User: The target is a response regulator from Hyphomicrobiales: MTQSVPLLVVEDEALLLLDVQDGLEGAGYAVLGAASGREALALMDIHLDSIRALVTDIDIGSDSITGWDLAQRAREAKPHLPVIYMTGASADQWTSRGVPHSVLLHKPFASAQLITAVSQLLNSSTDIAAGPGTE

The starting antibody Fv, numbered sequentially along each chain, is: VH: QVQLKQSDAELVKPGASVKISCKASGYSFTLGLSHWVKQKPEQGLDWIGYIFLDDGEAKYNEKFKDKVTLTADKSSSTASMHLNSLTSEDSAVYFCKRRRGGKVYWGQGTTLTVSS VL: DILMTQSHKFMSTSVGDRVSITCKASQDVYIFLAWYQQKPGRSPKVLIYSASKRHTGVPDRFTGSGSGTDFTLTISNVQSEDLTDYFCQQSKNLLMTFGVGTKLELK

Predicted starting complex, target first:
Amino acid sequence: MTQSVPLLVVEDEALLLLDVQDGLEGAGYAVLGAASGREALALMDIHLDSIRALVTDIDIGSDSITGWDLAQRAREAKPHLPVIYMTGASADQWTSRGVPHSVLLHKPFASAQLITAVSQLLNSSTDIAAGPGTE
Amino acid sequence: QVQLKQSDAELVKPGASVKISCKASGYSFTLGLSHWVKQKPEQGLDWIGYIFLDDGEAKYNEKFKDKVTLTADKSSSTASMHLNSLTSEDSAVYFCKRRRGGKVYWGQGTTLTVSS
Amino acid sequence: DILMTQSHKFMSTSVGDRVSITCKASQDVYIFLAWYQQKPGRSPKVLIYSASKRHTGVPDRFTGSGSGTDFTLTISNVQSEDLTDYFCQQSKNLLMTFGVGTKLELK
Repeated sequence: MTQSVPLLVVEDEALLLLDVQDGLEGAGYAVLGAASGREALALMDIHLDSIRALVTDIDIGSDSITGWDLAQRAREAKPHLPVIYMTGASADQWTSRGVPHSVLLHKPFASAQLITAVSQLLNSSTDIAAGPGTE
Repeated sequence: QVQLKQSDAELVKPGASVKISCKASGYSFTLGLSHWVKQKPEQGLDWIGYIFLDDGEAKYNEKFKDKVTLTADKSSSTASMHLNSLTSEDSAVYFCKRRRGGKVYWGQGTTLTVSS
Repeated sequence: DILMTQSHKFMSTSVGDRVSITCKASQDVYIFLAWYQQKPGRSPKVLIYSASKRHTGVPDRFTGSGSGTDFTLTISNVQSEDLTDYFCQQSKNLLMTFGVGTKLELK
């Protein structure tokens, strides 16, 4: 009844995007999939008010827009939006470039890991959504 | 205060081309999109496509890709729609639409009449 | 393309009534559906987004419901200013599509 929580998922590898979407939809989420940074920006332009989390690859192929940029853009409008980064490479930059309270998943990861990360962040964001000064 | 101003109504002959412009005032969009919508009387709305104002990358509804070309001028915050090879089926009101933060802005609409 | 069907082009009602406008998608659009109101000579105005969420400033008498392929806009206690056009739009895909609209008229 309340299972249609909308997520934006950004992944330029088509088969992985389908796998991530299938997993999250199987867990009851409503998924908007983007295969490029520009496509993700277009979906954000339409859906930012409703999106409850961003799941993004850091390196989005040859696009000049990275997962870092997408997360910062989303957080400018929704400062507490849950963010999960996916990476196949070193996570060296995540400490300095990742938005606060984000999660990093190293590829390959199990669908259950992603679903758990999303669920945990959504629960924490609900608690934190009482206000930025509640800490 | 943000306003989207579209170019004036056009009356043109079949076979001609036309340019409909949409200019933002009150601020500039940095990584904004301009969406375009066609409305024929009593036929509802058709989404035409969108264009990024910064680099001019555009996406089109397949039914309009051979009719419409979208362009953008970042410095003037102007998006334009070019329609070619006009027929009476192109007679409609055309709207541009943009979002800034949480607010959606529509242009006033441009009426195109294609008549011999 | 995802076809959006509004089965009634016209609906008659009276002020104070409750009316429901329906919209059907040809494919699952989940909750990614919006309802627009458009008055003559004006640009469209968003009433409902994400199937059921009321846009800022929209009166409580407007309620959206449904998910997947079947959606309903319900107007309770119809007012005279509500006698105008209503469109559904899916936004599941960036190739967004609209219903042809339903005109609400005085009985």

Expert: All structures and binding effects here are computed predictions, not measurements.

User: What happens with heavy R99G + light F32I?

Expert: Heavy R99 hydrogen-bonds to the target's D45 backbone and forms a salt bridge with D49, while light F32 covers target P6, A30, V31, L32 and H47. The modelled interaction gets weaker, so the starting design remains the template. The pose shifts, glycine only grazes D45, and isoleucine keeps just P6 and H47. Lost charge pairing and lost packing could both contribute.

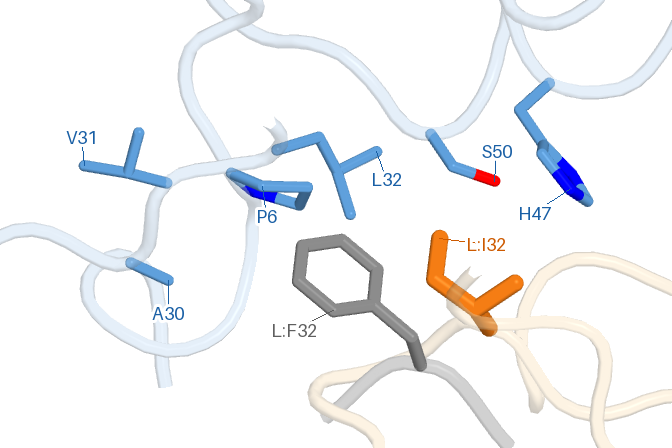
Light F32I near target P6, L32 and H47, with the old side chain gray, the new orange and the target blue. Throughout, dashed lines are the polar contacts of just the one model drawn; the text counts only contacts that most of the models share.

User: And heavy L31G + heavy F52Q?

Expert: Heavy L31 rests against target R73, and heavy F52 against target R38 and L41. This candidate also weakens the modelled interaction. Glycine has no lasting contact, glutamine only brushes its partners, and heavy D54 loses its salt bridge to R38. Less hydrophobic surface is a plausible cause.

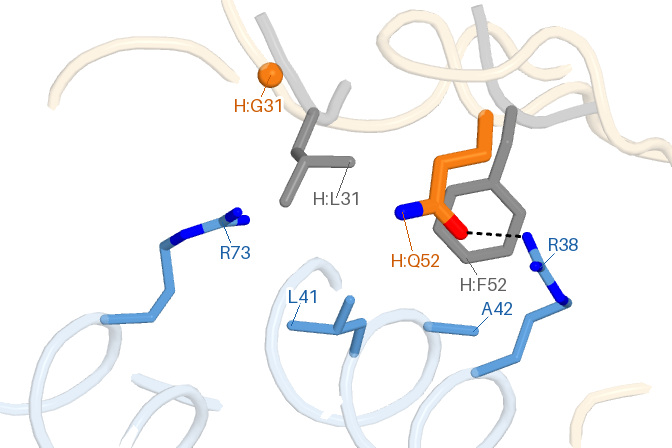
Heavy L31G + heavy F52Q beside target R38, L41 and R73.

User: What about light S52T?

Expert: This CDR-L2 serine has no steady contact with the target. The modelled interaction is essentially unchanged, and the template stays. Threonine finds no partner either, which probably explains it.

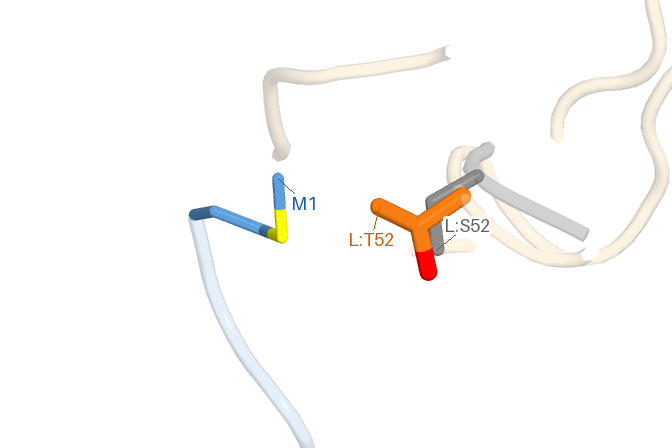
Light S52T with target M1.

User: How does heavy L33I + heavy D54A fare?

Expert: Heavy L33 touches target A42 and D45, and heavy D54 pairs with target R38. The modelled interaction holds about level, so neither edit is kept. Isoleucine retains A42, alanine loses contact, and light S91 gains a hydrogen bond to target H47. The D54 bridge may be dispensable because heavy D55 also pairs with R38.

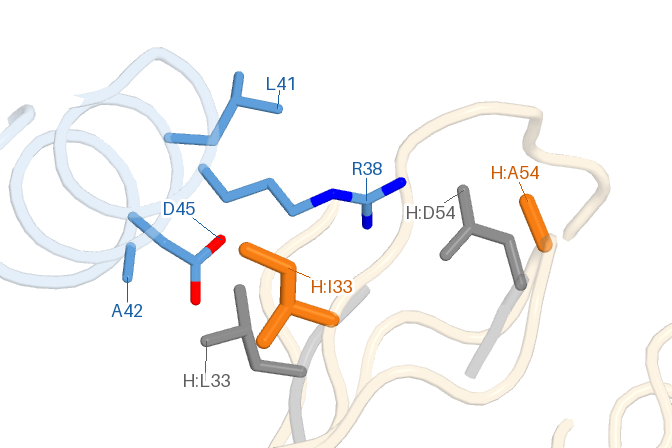
Heavy L33I + heavy D54A near target R38, A42 and D45.

User: What does light F32Q do?

Expert: It replaces the CDR-L1 ring lying across target P6, A30, V31, L32 and H47. The modelled interaction stays about the same, as does the template. Glutamine keeps P6 and H47 and hydrogen-bonds to target S50, while light Y30 picks up target A30 and L32. These gains may offset the lost packing.

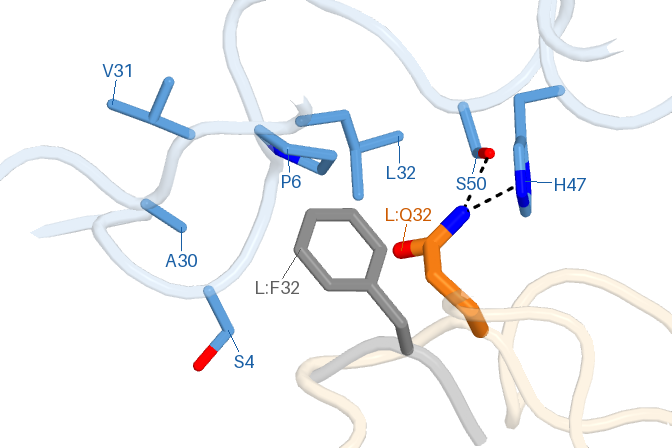
Light F32Q among target P6, L32, H47 and S50.

User: And heavy F52Q + light F32I?

Expert: One phenylalanine meets the target's R38 and L41, the other its patch around P6 and H47. The modelled interaction gets much weaker. No reliable pose emerges, so new contacts cannot be described. Disturbing two separate patches may leave too little to position the antibody.

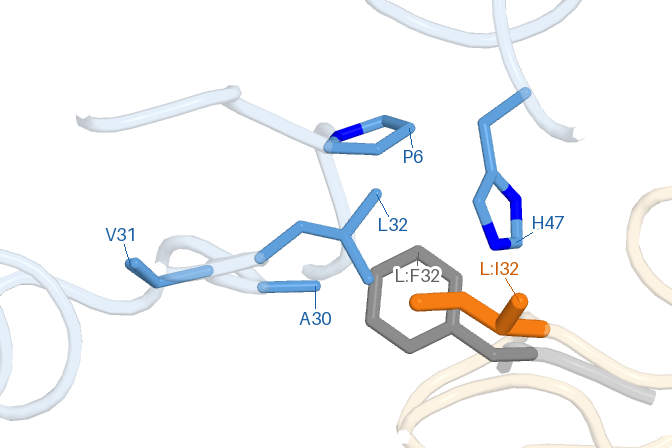
Light F32I, overlaid on the template's pose, near target P6, L32 and H47.

User: What comes of light I31T?

Expert: The isoleucine touches target S4, P6 and A30. There is no clear change in the modelled interaction, and the edit is dropped. Threonine touches target Q3 instead, suggesting that this position near the target's N-terminus is tolerant.

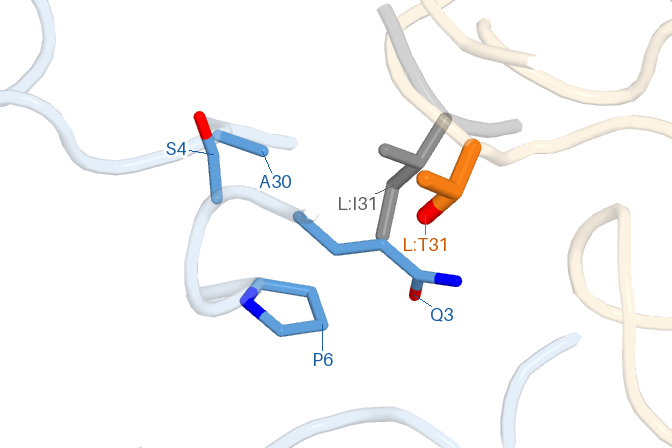
Light I31T beside target Q3, S4, P6 and A30.

User: How about heavy L33Y?

Expert: This CDR-H1 leucine sits against A42 and D45 on a target helix. With tyrosine, the modelled interaction gets weaker. The new residue adds target L41 and a hydrogen bond to the R38 backbone, but heavy D54 loses its bridge. Since that loss was tolerated earlier, the contacts do not fully explain the result; the ring may be too bulky.

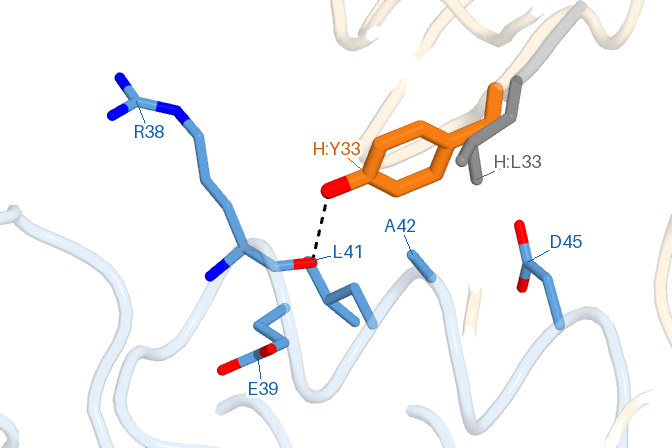
Heavy L33Y against target R38, L41, A42 and D45.

User: What about heavy F52D + heavy D55E?

Expert: In CDR-H2, F52 lies on target R38 and L41, and D55 forms a salt bridge with R38. The modelled interaction weakens sharply. Neither new residue holds a contact, and the heavy D54 bridge goes too. Another acid in an already acidic loop probably cannot replace hydrophobic packing, though the two edits' shares are unknown.

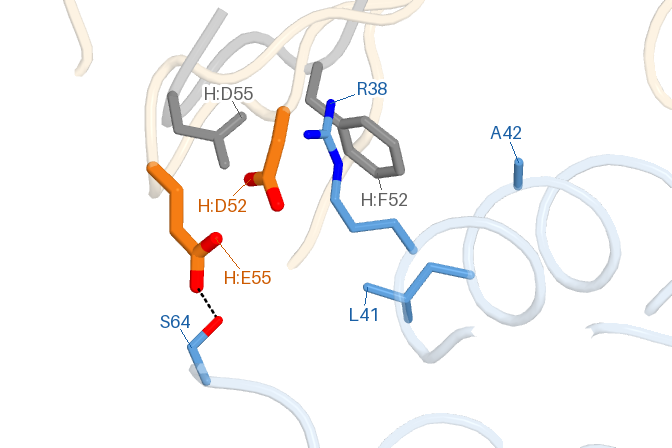
Heavy F52D + heavy D55E near target R38 and L41.

User: And light L94H?

Expert: This CDR-L3 leucine contacts target E39, A42 and L43. The modelled interaction gets stronger, and the candidate becomes the template. Histidine keeps E39 and L43, and light S91 adds a hydrogen bond to target H47. A polar ring may suit the border between an acid and a leucine better than a purely hydrophobic side chain.

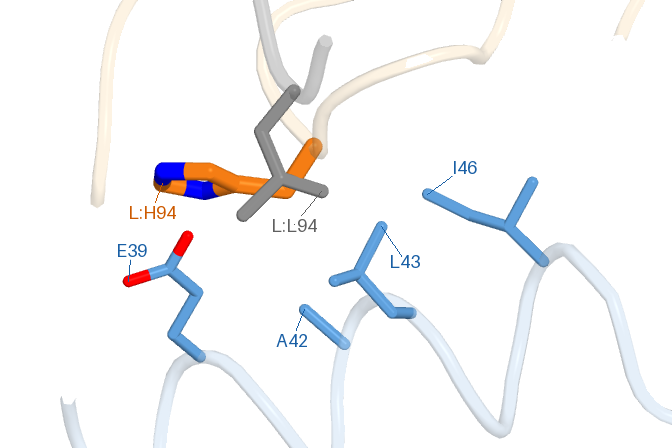
Light L94H beside target E39, A42 and L43.

User: What does heavy L33I + light H94M give?

Expert: Heavy L33 touches target A42 and D45; light H94 touches target E39 and L43. The result is a far weaker modelled interaction, so both edits are discarded. Isoleucine keeps its partners, while methionine leaves E39 for target A42, L43 and I46. Heavy L31 also loses a backbone hydrogen bond to target R73. Methionine is the likelier cause, as heavy L33I was tolerated in another pairing.

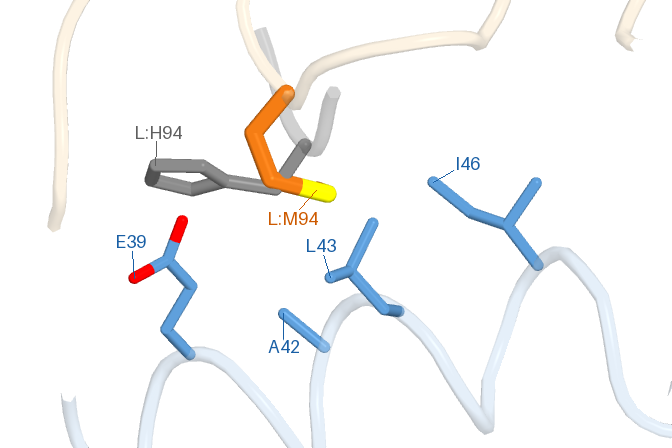
Light H94M near target E39, A42, L43 and I46.

User: How does heavy F52L + light K92Y do?

Expert: Heavy F52 covers target R38 and L41, whereas light K92 only skims target Q21, V31, L32 and L43. The modelled interaction gets weaker. Tyrosine remains just as marginal, leucine makes only glancing contacts, and the heavy D54 bridge disappears. This suggests that hydrophobicity alone cannot replace the flat ring, although the light edit may contribute.

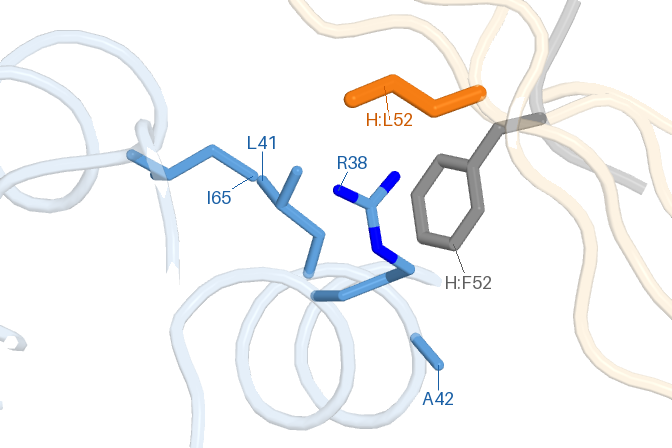
Heavy F52L near target R38, L41 and I65.

User: What about light S52T + light H55K?

Expert: In this template, light S52 hydrogen-bonds to target Q3, and light H55 has no lasting partner. Together the edits strengthen the modelled interaction, and both enter the template. Threonine keeps the bond and adds packing on Q3, while lysine forms a salt bridge with target D49. Light S52T alone made no difference earlier, which points toward the added charge without isolating it.

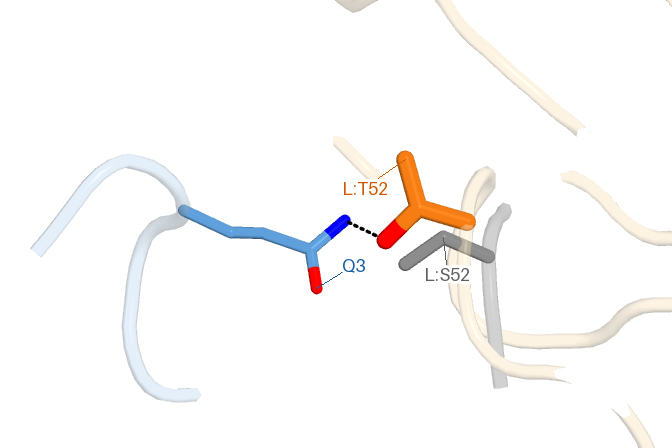
Light S52T beside target Q3.

User: And heavy L33I + light Y30Q?

Expert: Heavy L33 contacts target A42 and D45, and light Y30 leans on target E25. The modelled interaction gets stronger, making this the template. Isoleucine touches only D45. Glutamine hydrogen-bonds to E25 and the target's V31 backbone, and rests on A30. Its amide seems well suited to this strand edge, though neither edit is tested alone.

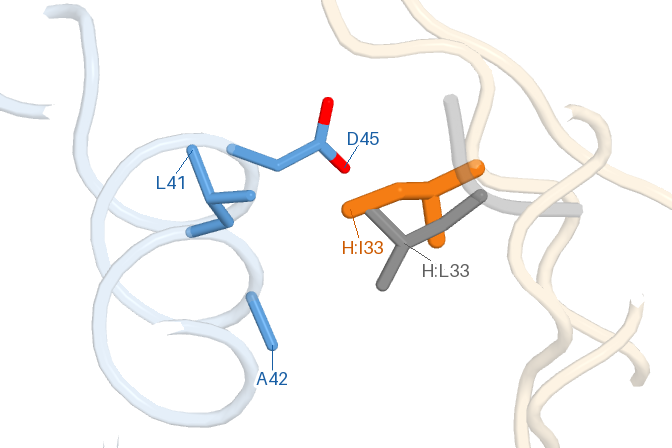
Heavy L33I near target L41, A42 and D45.

User: What happens with light F32A?

Expert: The ring still spans target P6, A30, V31, L32 and H47. The modelled interaction becomes much weaker, so phenylalanine stays. Alanine scarcely reaches L32 and H47. Given that glutamine was tolerated in the starting design, the likely problem is a side chain too short to cover the patch.

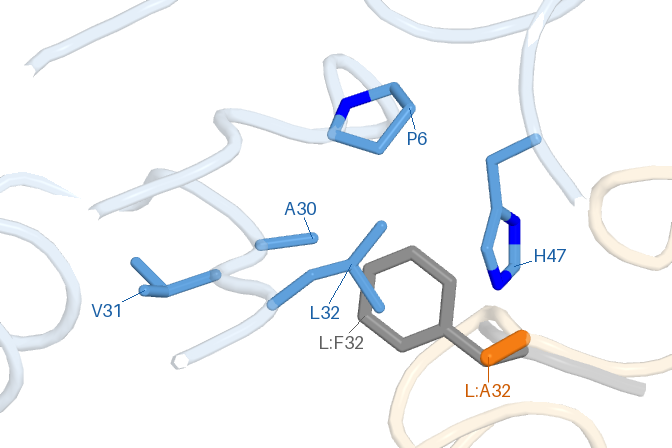
Light F32A facing target P6, A30, V31, L32 and H47.

User: How about heavy I33V?

Expert: The isoleucine touches target D45. The modelled interaction remains about equal, and the template keeps isoleucine. Valine makes the same contact, so the extra carbon apparently adds little.

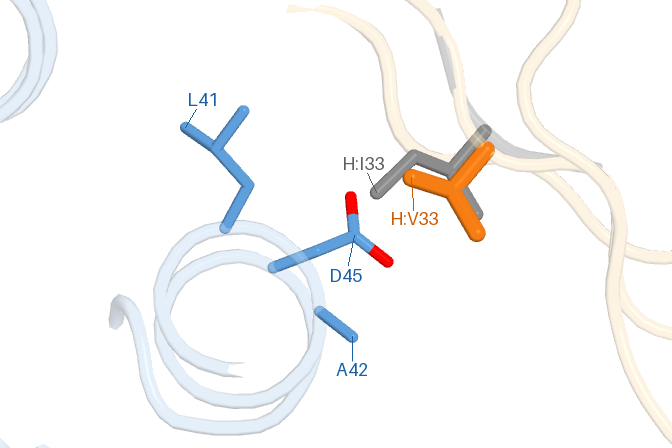
Heavy I33V beside target L41, A42 and D45.

User: Which design comes out best, and what does this target want?

Expert: The best carries heavy L33I + light Y30Q + light S52T + light H55K + light L94H, and its modelled interaction is far stronger than the starting design's: VH: QVQLKQSDAELVKPGASVKISCKASGYSFTLGISHWVKQKPEQGLDWIGYIFLDDGEAKYNEKFKDKVTLTADKSSSTASMHLNSLTSEDSAVYFCKRRRGGKVYWGQGTTLTVSS VL: DILMTQSHKFMSTSVGDRVSITCKASQDVQIFLAWYQQKPGRSPKVLIYSATKRKTGVPDRFTGSGSGTDFTLTISNVQSEDLTDYFCQQSKNHLMTFGVGTKLELK

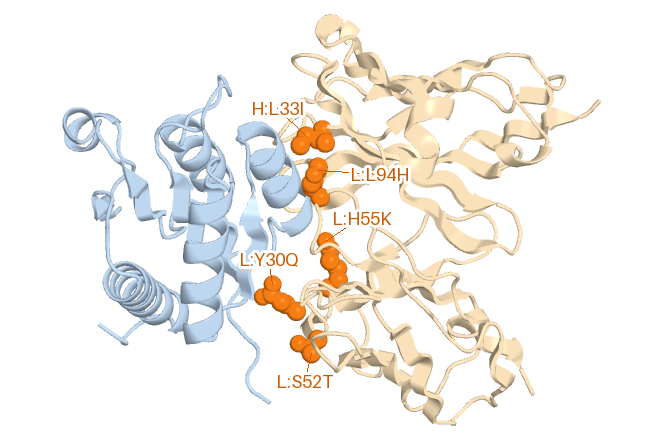
The final complex, with the target pale blue, the binder pale orange and the edited side chains as orange spheres.

The predictions favor broad side chains on two patches: heavy F52 on target R38 and L41, and light F32 across target P6, A30, V31, L32 and H47. Every candidate replacing heavy F52 has a weaker modelled interaction, though each carries a second edit. At light 32, glutamine is tolerated but alanine is costly.

Around these, the predictions favor matched polar groups: CDR-H2 acids at target R38, heavy H35 and R99 at target D45 and D49, light H94 beside target E39, and light Q30 at target E25 and V31. Light T52 bonds to target Q3. The light K55 salt bridge is less certain, since it is absent from the final predicted interface.

Heavy 33 appears to suit a compact aliphatic residue. The predictions argue against tyrosine there, against a return to a purely hydrophobic side chain at light 94, and against stripping both phenylalanine patches at once.